The surface covered by this binder combined a leucine- and isoleucine-rich stretch near the end of the target chain with neighbouring strands and loops bearing aromatic, polar and charged side chains. The target was a serine/threonine protein kinase from a lamiid plant, or possibly one domain of it, and the binder was a helical miniprotein of 72 residues.

Target sequence: MKEIVTYFLLFLLQTSSSTDTIGPNQYLKDGDILVSSGKAFALGFFSPGKSSNRYVGIWYNKVAEQTVVWVANRDNPINGTSGVLAIDPAGNLVLSDGSHNLSVWSTNLTSMILKKSSSAQLMDSGNFALFQDQSKSVITWQSLIILLILYYPT

Starting binder: MTEEERRALFRLLSPIIKEIMGDVGDPQDASQEQNQRIYNILAENAKKHGYTDVDEFEVLYRDFLLEERKKQ

In silico complex, binder last:
């Protein structure tokens, strides 16, 4: 079971952009937030409990208590607020630790799928999907968190 | 389609989707191949039943699953 600790959703909503997409030459830094178009889900940085460890996760946007349903860097927390989520030149989503140029999490797609115009979108179903280009016609990676509901009925 | 027809469809799809997942312990550990197969099933059924937005169909499926979970 994931150890998800609720917090500060109201503050994040007040400071968030309504943007649901990371495109080429864009990034999400600690303090930024993606919000799905119907505002059902949010994606951003959080810390469980009193920890200074930072994770990128997806949570229900319309619930006062933060309930995180997906975590990117489950095994590789970032200490402090230096994290950046962006699409790299190969077209992967990469979460990096500030200026180190070392990824702590990546979609890790092969070079055969390379597109410089990839984009990532958070959808109202909670799916976070990486598209081959900004036309959003081809999905190259997805979280597809709907499966959480099938496996964890309570 | 009617709500009753949609719920009946979702009851048919759920065991198929569970079969594709197999014995994956944590759904976050599902492979991209498994995710793509499940997405294709949802997208094909969305198109077949007049949904132009697969995400809308998935939202309805999520709501169905949440309702079914309350019965447990």

All structures and outcomes below were computed, so they are plausible predictions that no experiment has verified. Each round made replacements in the binder and compared the variant with the parent sequence, the best design up to that point.

Round 1 combined Q28E and R62Y. The binder's loop residue Q28 had rested against target W70 and R74 and hydrogen-bonded to the V71 backbone. Its R62, in helix 3, had bonded to the backbone of target D124 and touched I146 and I149. The predicted consequence was greatly weakened binding. The variant could not be placed reliably on the target, and neither replacement could be blamed alone.

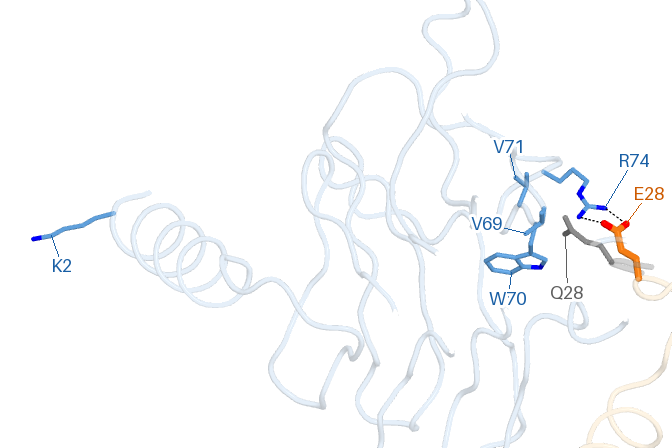
Q28E near target W70, V71 and R74, with the old side chain in gray, the new one in orange and target residues in blue. In every panel, a dashed line is a polar contact in that particular model; a bond that most other predictions lack is treated as absent in the text.

Consider next Q32E, in helix 2, where glutamine had lain against target W141 and bonded to the Q142 backbone. Predicted affinity fell sharply relative to the parent sequence. No dependable complex emerged. Glutamate has nearly the same shape but is charged and cannot donate a side-chain hydrogen bond, and either difference may have mattered.

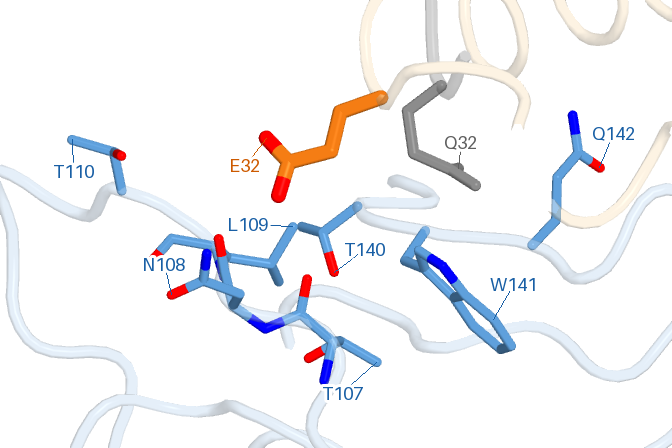
Q32E near target T140, W141 and Q142.

The G25Y variant of round 3 altered a loop glycine that only grazed target Y151. In the model it was neither a stronger nor a weaker binder. The tyrosine found no lasting partner, so its ring apparently added nothing to the interface.

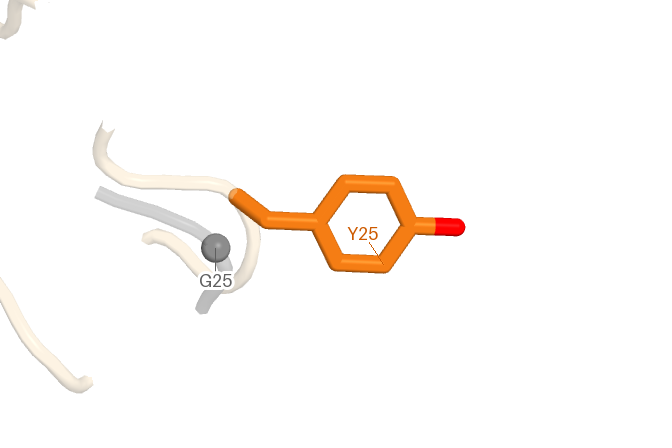
G25Y, with no target residue near enough to be drawn.

Round 4 made Y39I in helix 2, where tyrosine had leaned on target I139 and Q142. This variant was expected to bind less tightly than the parent sequence. Isoleucine kept those partners and added W141, but the binder's Q32 left W141 and the Q142 backbone for target L109. The cost may have come from this disturbance of a neighbour.

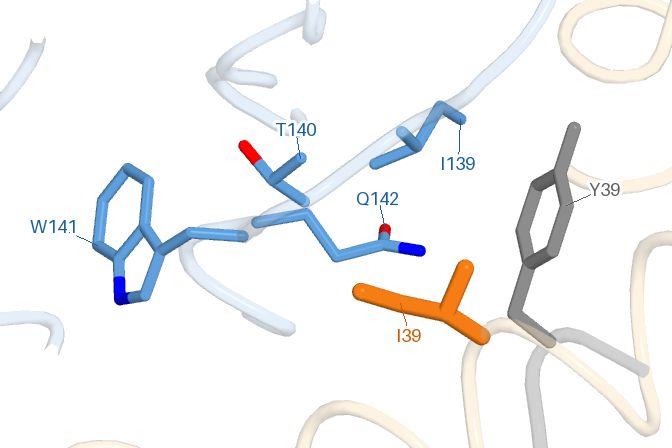
Y39I near target I139, W141 and Q142.

Round 5 paired Q32I with Q36H in helix 2. Q32 had engaged target W141 and Q142, whereas Q36 had only brushed I139 and Q142. With these replacements, the modelled interaction was severely undermined. I32 turned to target L109, and H36 bonded to the backbone of target I139 and T140. The new bonds perhaps could not repay the loss of the glutamine's contacts at 32, although the two effects were not separated.

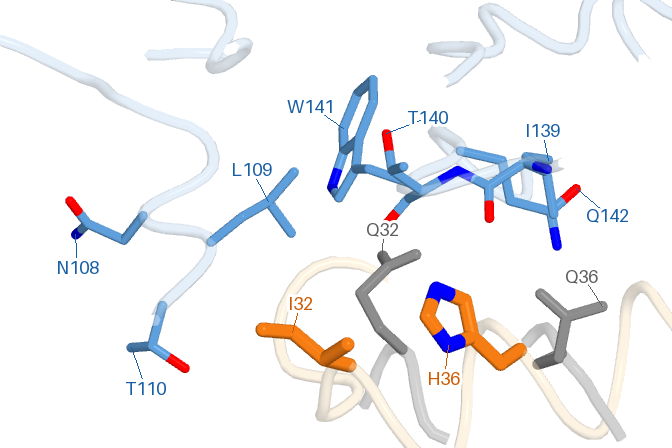
Q32I and Q36H near target L109, I139, T140, W141 and Q142.

Round 6 tried Q28Y, at the glutamine lying against target W70 and R74 and bonded to V71. The computed consequence was much weaker binding. Tyrosine retained these contacts and also reached target L148 and Y152, but the salt bridge from binder D29 to target R74 disappeared. That charge pair may have been worth more than the added packing.

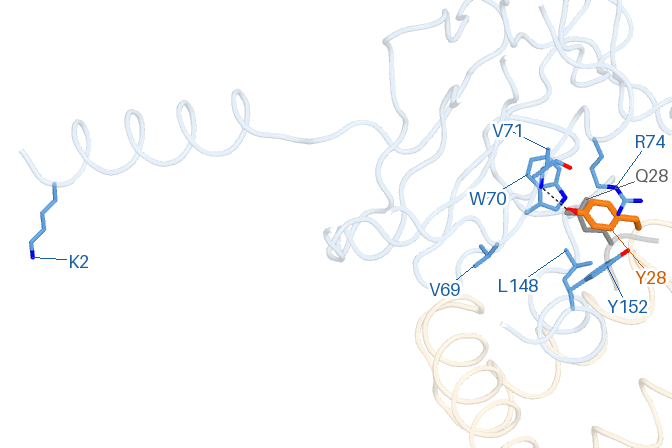
Q28Y near target W70, V71, R74, L148 and Y152.

In round 7, consider D55Y in helix 3. The aspartate had touched target M123 and bonded to S125 and to the backbone of D124 and S125, despite lying near the like charge of D124. Predicted affinity was greatly lowered. The model found no trustworthy arrangement of the two chains. A small carboxylate suits the backbone NH groups of a loop, and a bulky ring probably could not take over that role.

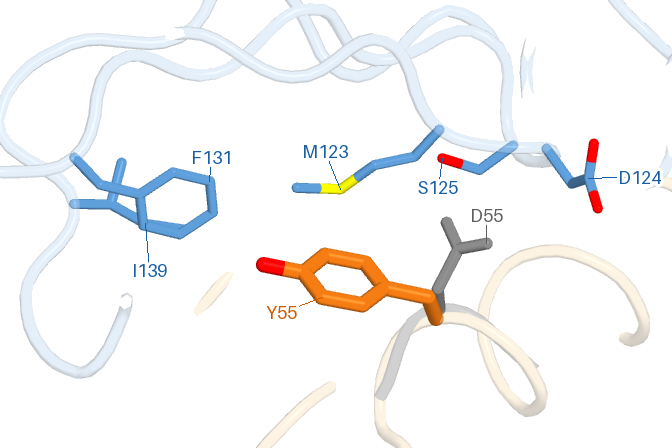
D55Y near target M123, D124 and S125.

The N35K variant of round 8 changed a helix 2 asparagine that had touched target Q142 and L144 and bonded to the Q142 backbone. It was the stronger binder in the prediction and became the parent sequence. Lysine lay along target Q142, S143, L144 and L147 and bonded to the S143 backbone, while binder R62 gained contact with target F41. The longer side chain plausibly covered more hydrophobic surface while still offering a hydrogen bond donor.

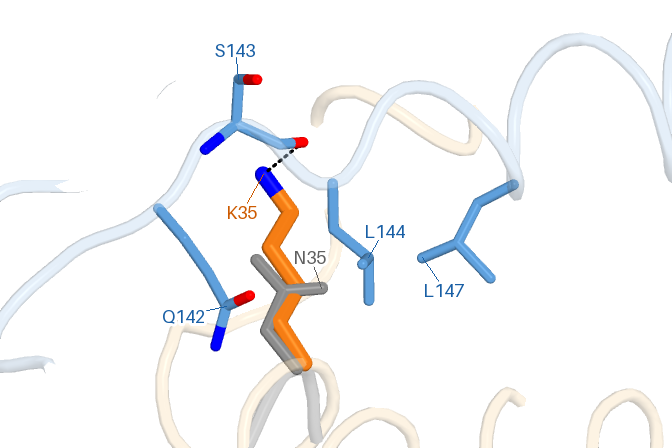
N35K near target Q142, S143, L144 and L147.

Round 9 introduced S14D in helix 1, where serine had scarcely reached target L150. The variant was expected to bind about as well as the parent sequence, which was kept. Aspartate remained just as peripheral. Some packing elsewhere lapsed, including that of binder K35 with target L147, at no evident cost.

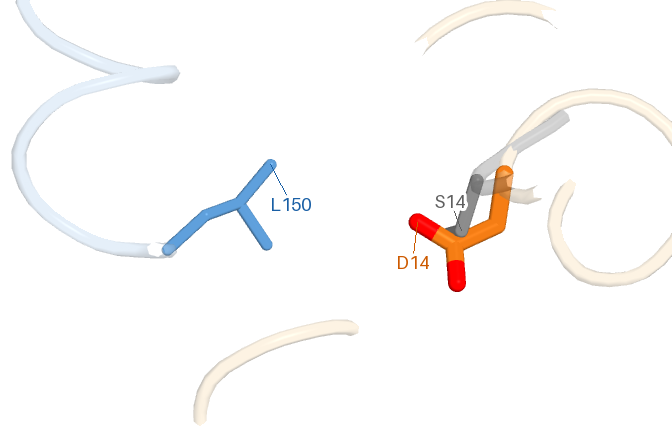
S14D near target L150.

Round 10 combined P27F and Q32I. The binder's loop proline had nestled among target L147, L148, Y151 and Y152, and Q32 still met W141 and Q142. Owing to this pair, the predicted interaction was badly undermined. No reliable binding geometry was found. Removing Q32 had been costly before, so the result said little about P27F alone.

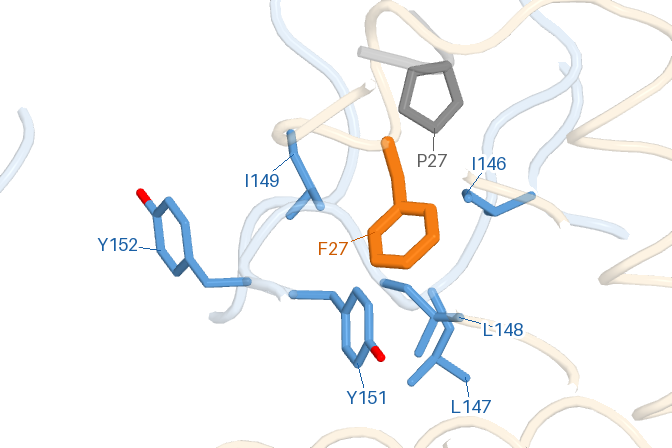
P27F near target L147, L148, Y151 and Y152.

Round 11 made S14E and Q36M, both at the margin of the interface, with serine near target L150 and glutamine near I139 and Q142. The modelled consequence was preserved binding, and the parent sequence stayed. E14 now reached target L150 and M36 reached I139, while binder M21 lost target Y151. These small gains and losses may have cancelled.

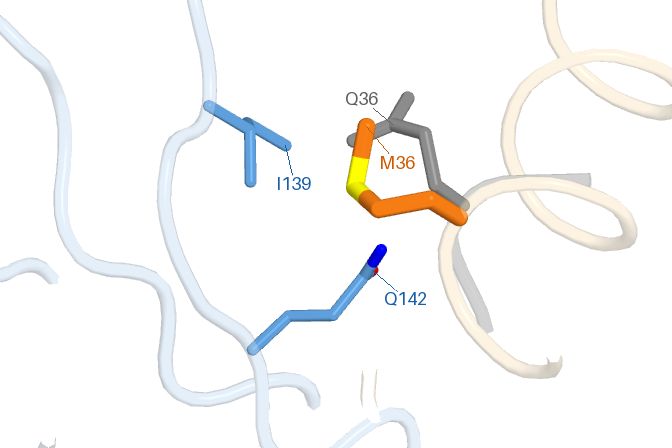
Q36M near target I139 and Q142.

For round 12, consider Q28F, again at the glutamine touching target W70, V71 and R74. Predicted affinity was neither raised nor lowered, and the replacement was not kept. Phenylalanine lay against target W70, R74 and L148 and gave up the V71 hydrogen bond. Unlike tyrosine, it spared the salt bridge from binder D29 to target R74, which may explain the difference, although the parent sequence had also changed in between.

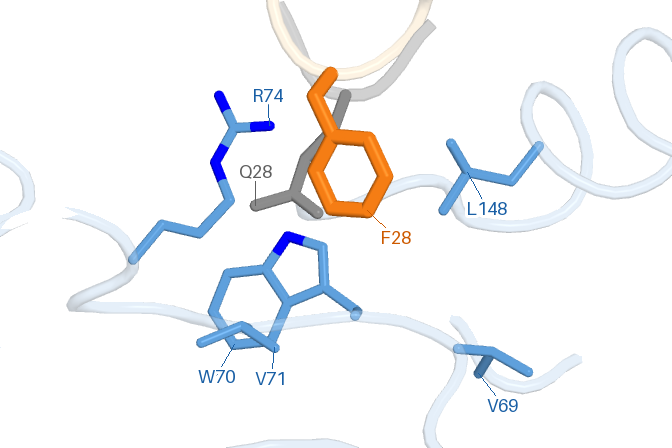
Q28F near target W70, R74 and L148.

The round 13 variant carried M21L and Q32H. Methionine, in helix 1, had rested on target L147 and Y151, and glutamine on W141 and Q142. The variant was predicted to be the weaker binder. L21 made no persistent contact, H32 moved to target T140, and binder K35 lost target L147. Both replaced positions had given up their partners, so either could have been responsible.

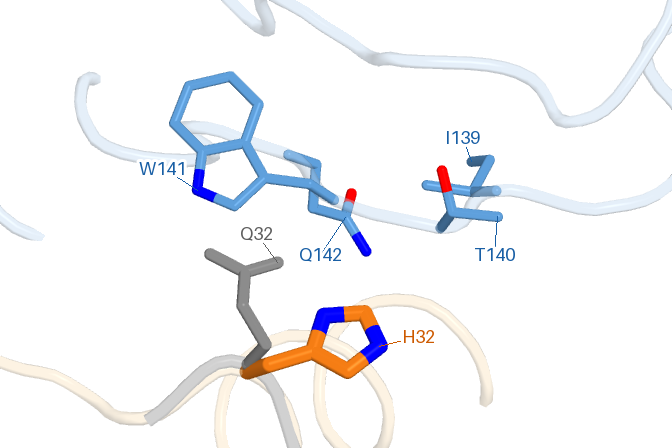
Q32H near target T140, W141 and Q142.

Round 14 tested E58M in helix 3, where glutamate had touched and hydrogen-bonded to target S125. This variant was expected to bind more tightly, and it became the parent sequence. Methionine stayed against S125 without the hydrogen bond, and binder D55 no longer lay close to the like charge of target D124. Less crowding of negative charge near this acidic loop was a likely reason for the gain.

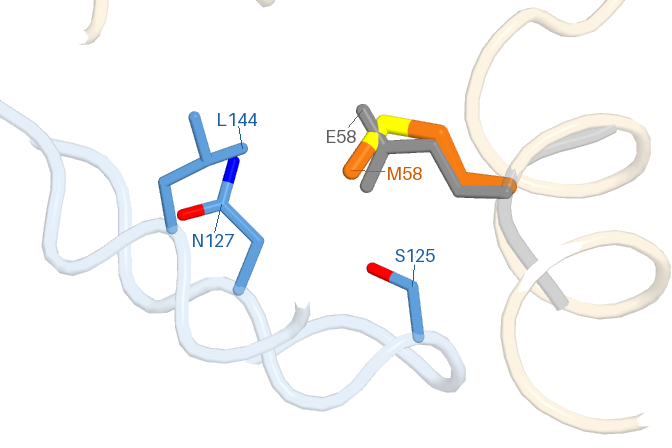
E58M near target S125, N127 and L144.

Round 15 joined K35H and L65K. Lysine had run along target Q142, S143 and L144 and bonded to the S143 backbone, while leucine, in helix 3, had touched target I146, I149 and L150. With both replacements, the computed interaction was reinforced, and the pair was carried forward. H35 met target S143, L144 and L148 and bonded to the L144 backbone, and K65 lay against target L150 and Y151. In helix 1, binder S14 and I17 engaged target Y151, and M21 exchanged L147 for L148. The hydrophobic stretch seemed to have settled into a better fit, though neither replacement could be credited alone.

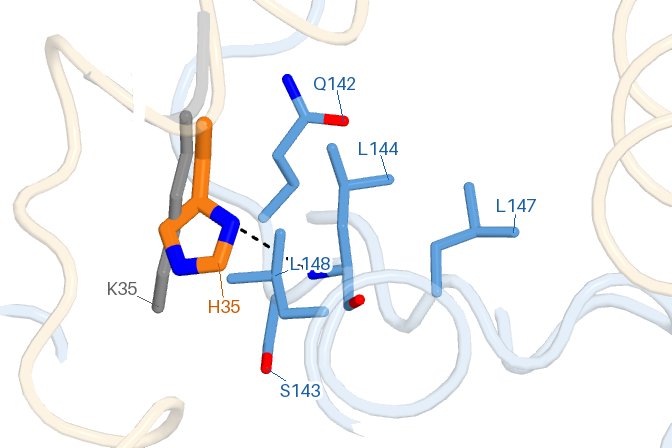
K35H near target S143, L144 and L148.

Round 16 made D55E and R62L. The aspartate had gripped the target's M123 to S125 loop, and the arginine had bonded to the D124 backbone and touched I146. The predicted consequence was greatly weakened binding. The binder shifted on the target, with E55 holding only S125 and L62 meeting target F41, Y60 and I149, while helix 1 lost contacts with L148, Y151 and Y152. Both positions had surrendered their backbone hydrogen bonds, which probably had helped to locate helix 3.

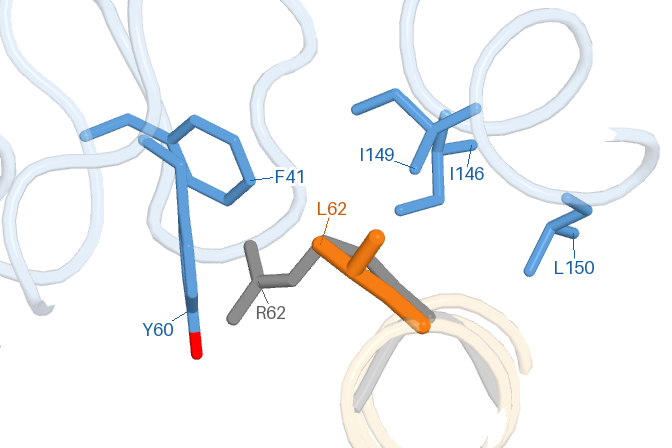
R62L near target F41, Y60 and I149, with the old binder laid onto the new pose.

In round 17, consider D55G, which removed the side chain that had bonded to target D124 and S125. Predicted affinity dropped steeply. The variant had no well-defined position on the target. Since glycine and tyrosine had both been so costly, the likelier problem was the missing aspartate rather than added bulk alone.

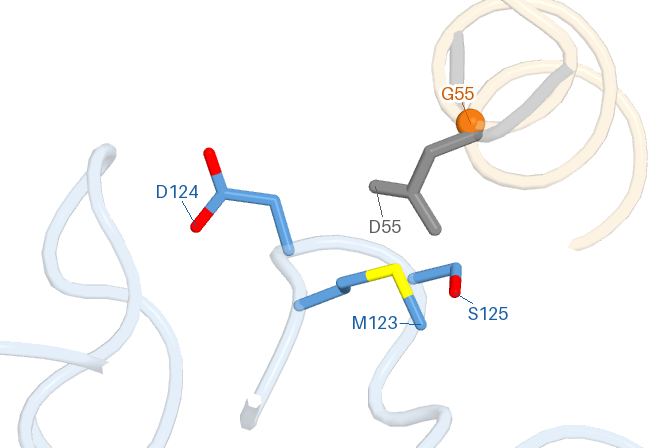
D55G near target M123, D124 and S125, with the variant laid onto the earlier design's pose.

The Q28D variant of round 18 replaced the glutamine that had touched target W70, V71 and R74 and bonded to the V71 backbone. In the model it was by far the weaker binder. Aspartate formed a salt bridge with target R74 but lost W70 and V71. It was probably too short to cover W70, as the tolerated phenylalanine had done, and its charge was a poor exchange.

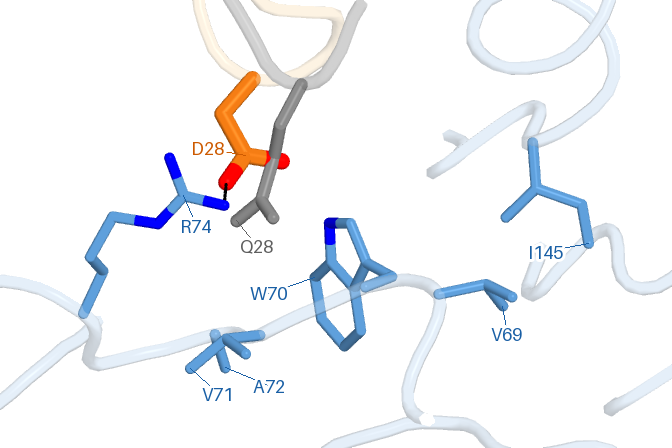
Q28D near target W70, V71 and R74.

The best design was therefore that of round 15. It differed from the start by N35H (reached through lysine), E58M and L65K, and its confidently modelled interface was predicted to bind far better.

Final binder: MTEEERRALFRLLSPIIKEIMGDVGDPQDASQEQHQRIYNILAENAKKHGYTDVDEFMVLYRDFKLEERKKQ

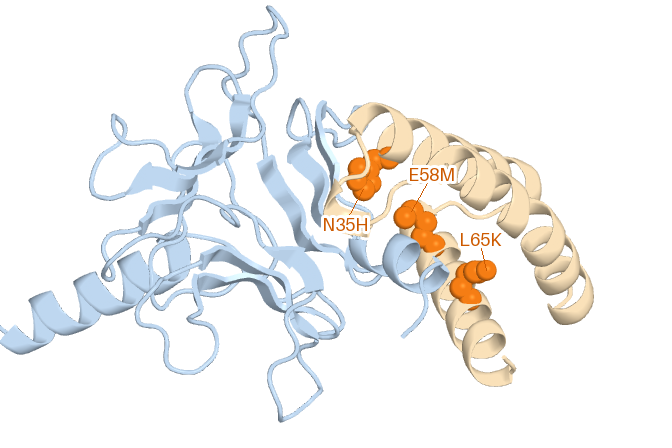
The final complex, with the target in pale blue, the binder in pale orange and the side chains that differ from the start as orange spheres.

Taken together, the predictions favored a binder that covered the target's hydrophobic stretch from L144 to Y152 and was fixed around it by polar contacts. Binder M21, P27, H35, I38, Y61, K65 and L66 supplied much of the cover. Position 35 did well with lysine or histidine, which could both lie against the stretch and bond to its backbone, with histidine tested only alongside K65. At the target's D124 and S125 loop, the model preferred aspartate at binder position 55 and uncharged methionine at 58. It also retained R62, although that residue was never replaced alone.

On the other side, the predictions favored binder Q32 against target W141 and Q142, with Y39 nearby. They also favored glutamine or phenylalanine at 28, covering target W70 while leaving binder D29 paired with R74. The changes to avoid, by these predictions, were acidic residues at 28 or 32, tyrosine at 28, and any loss of D55 or Q32. The replacements tried at 14 and 25, and methionine at 36, offered no computed advantage.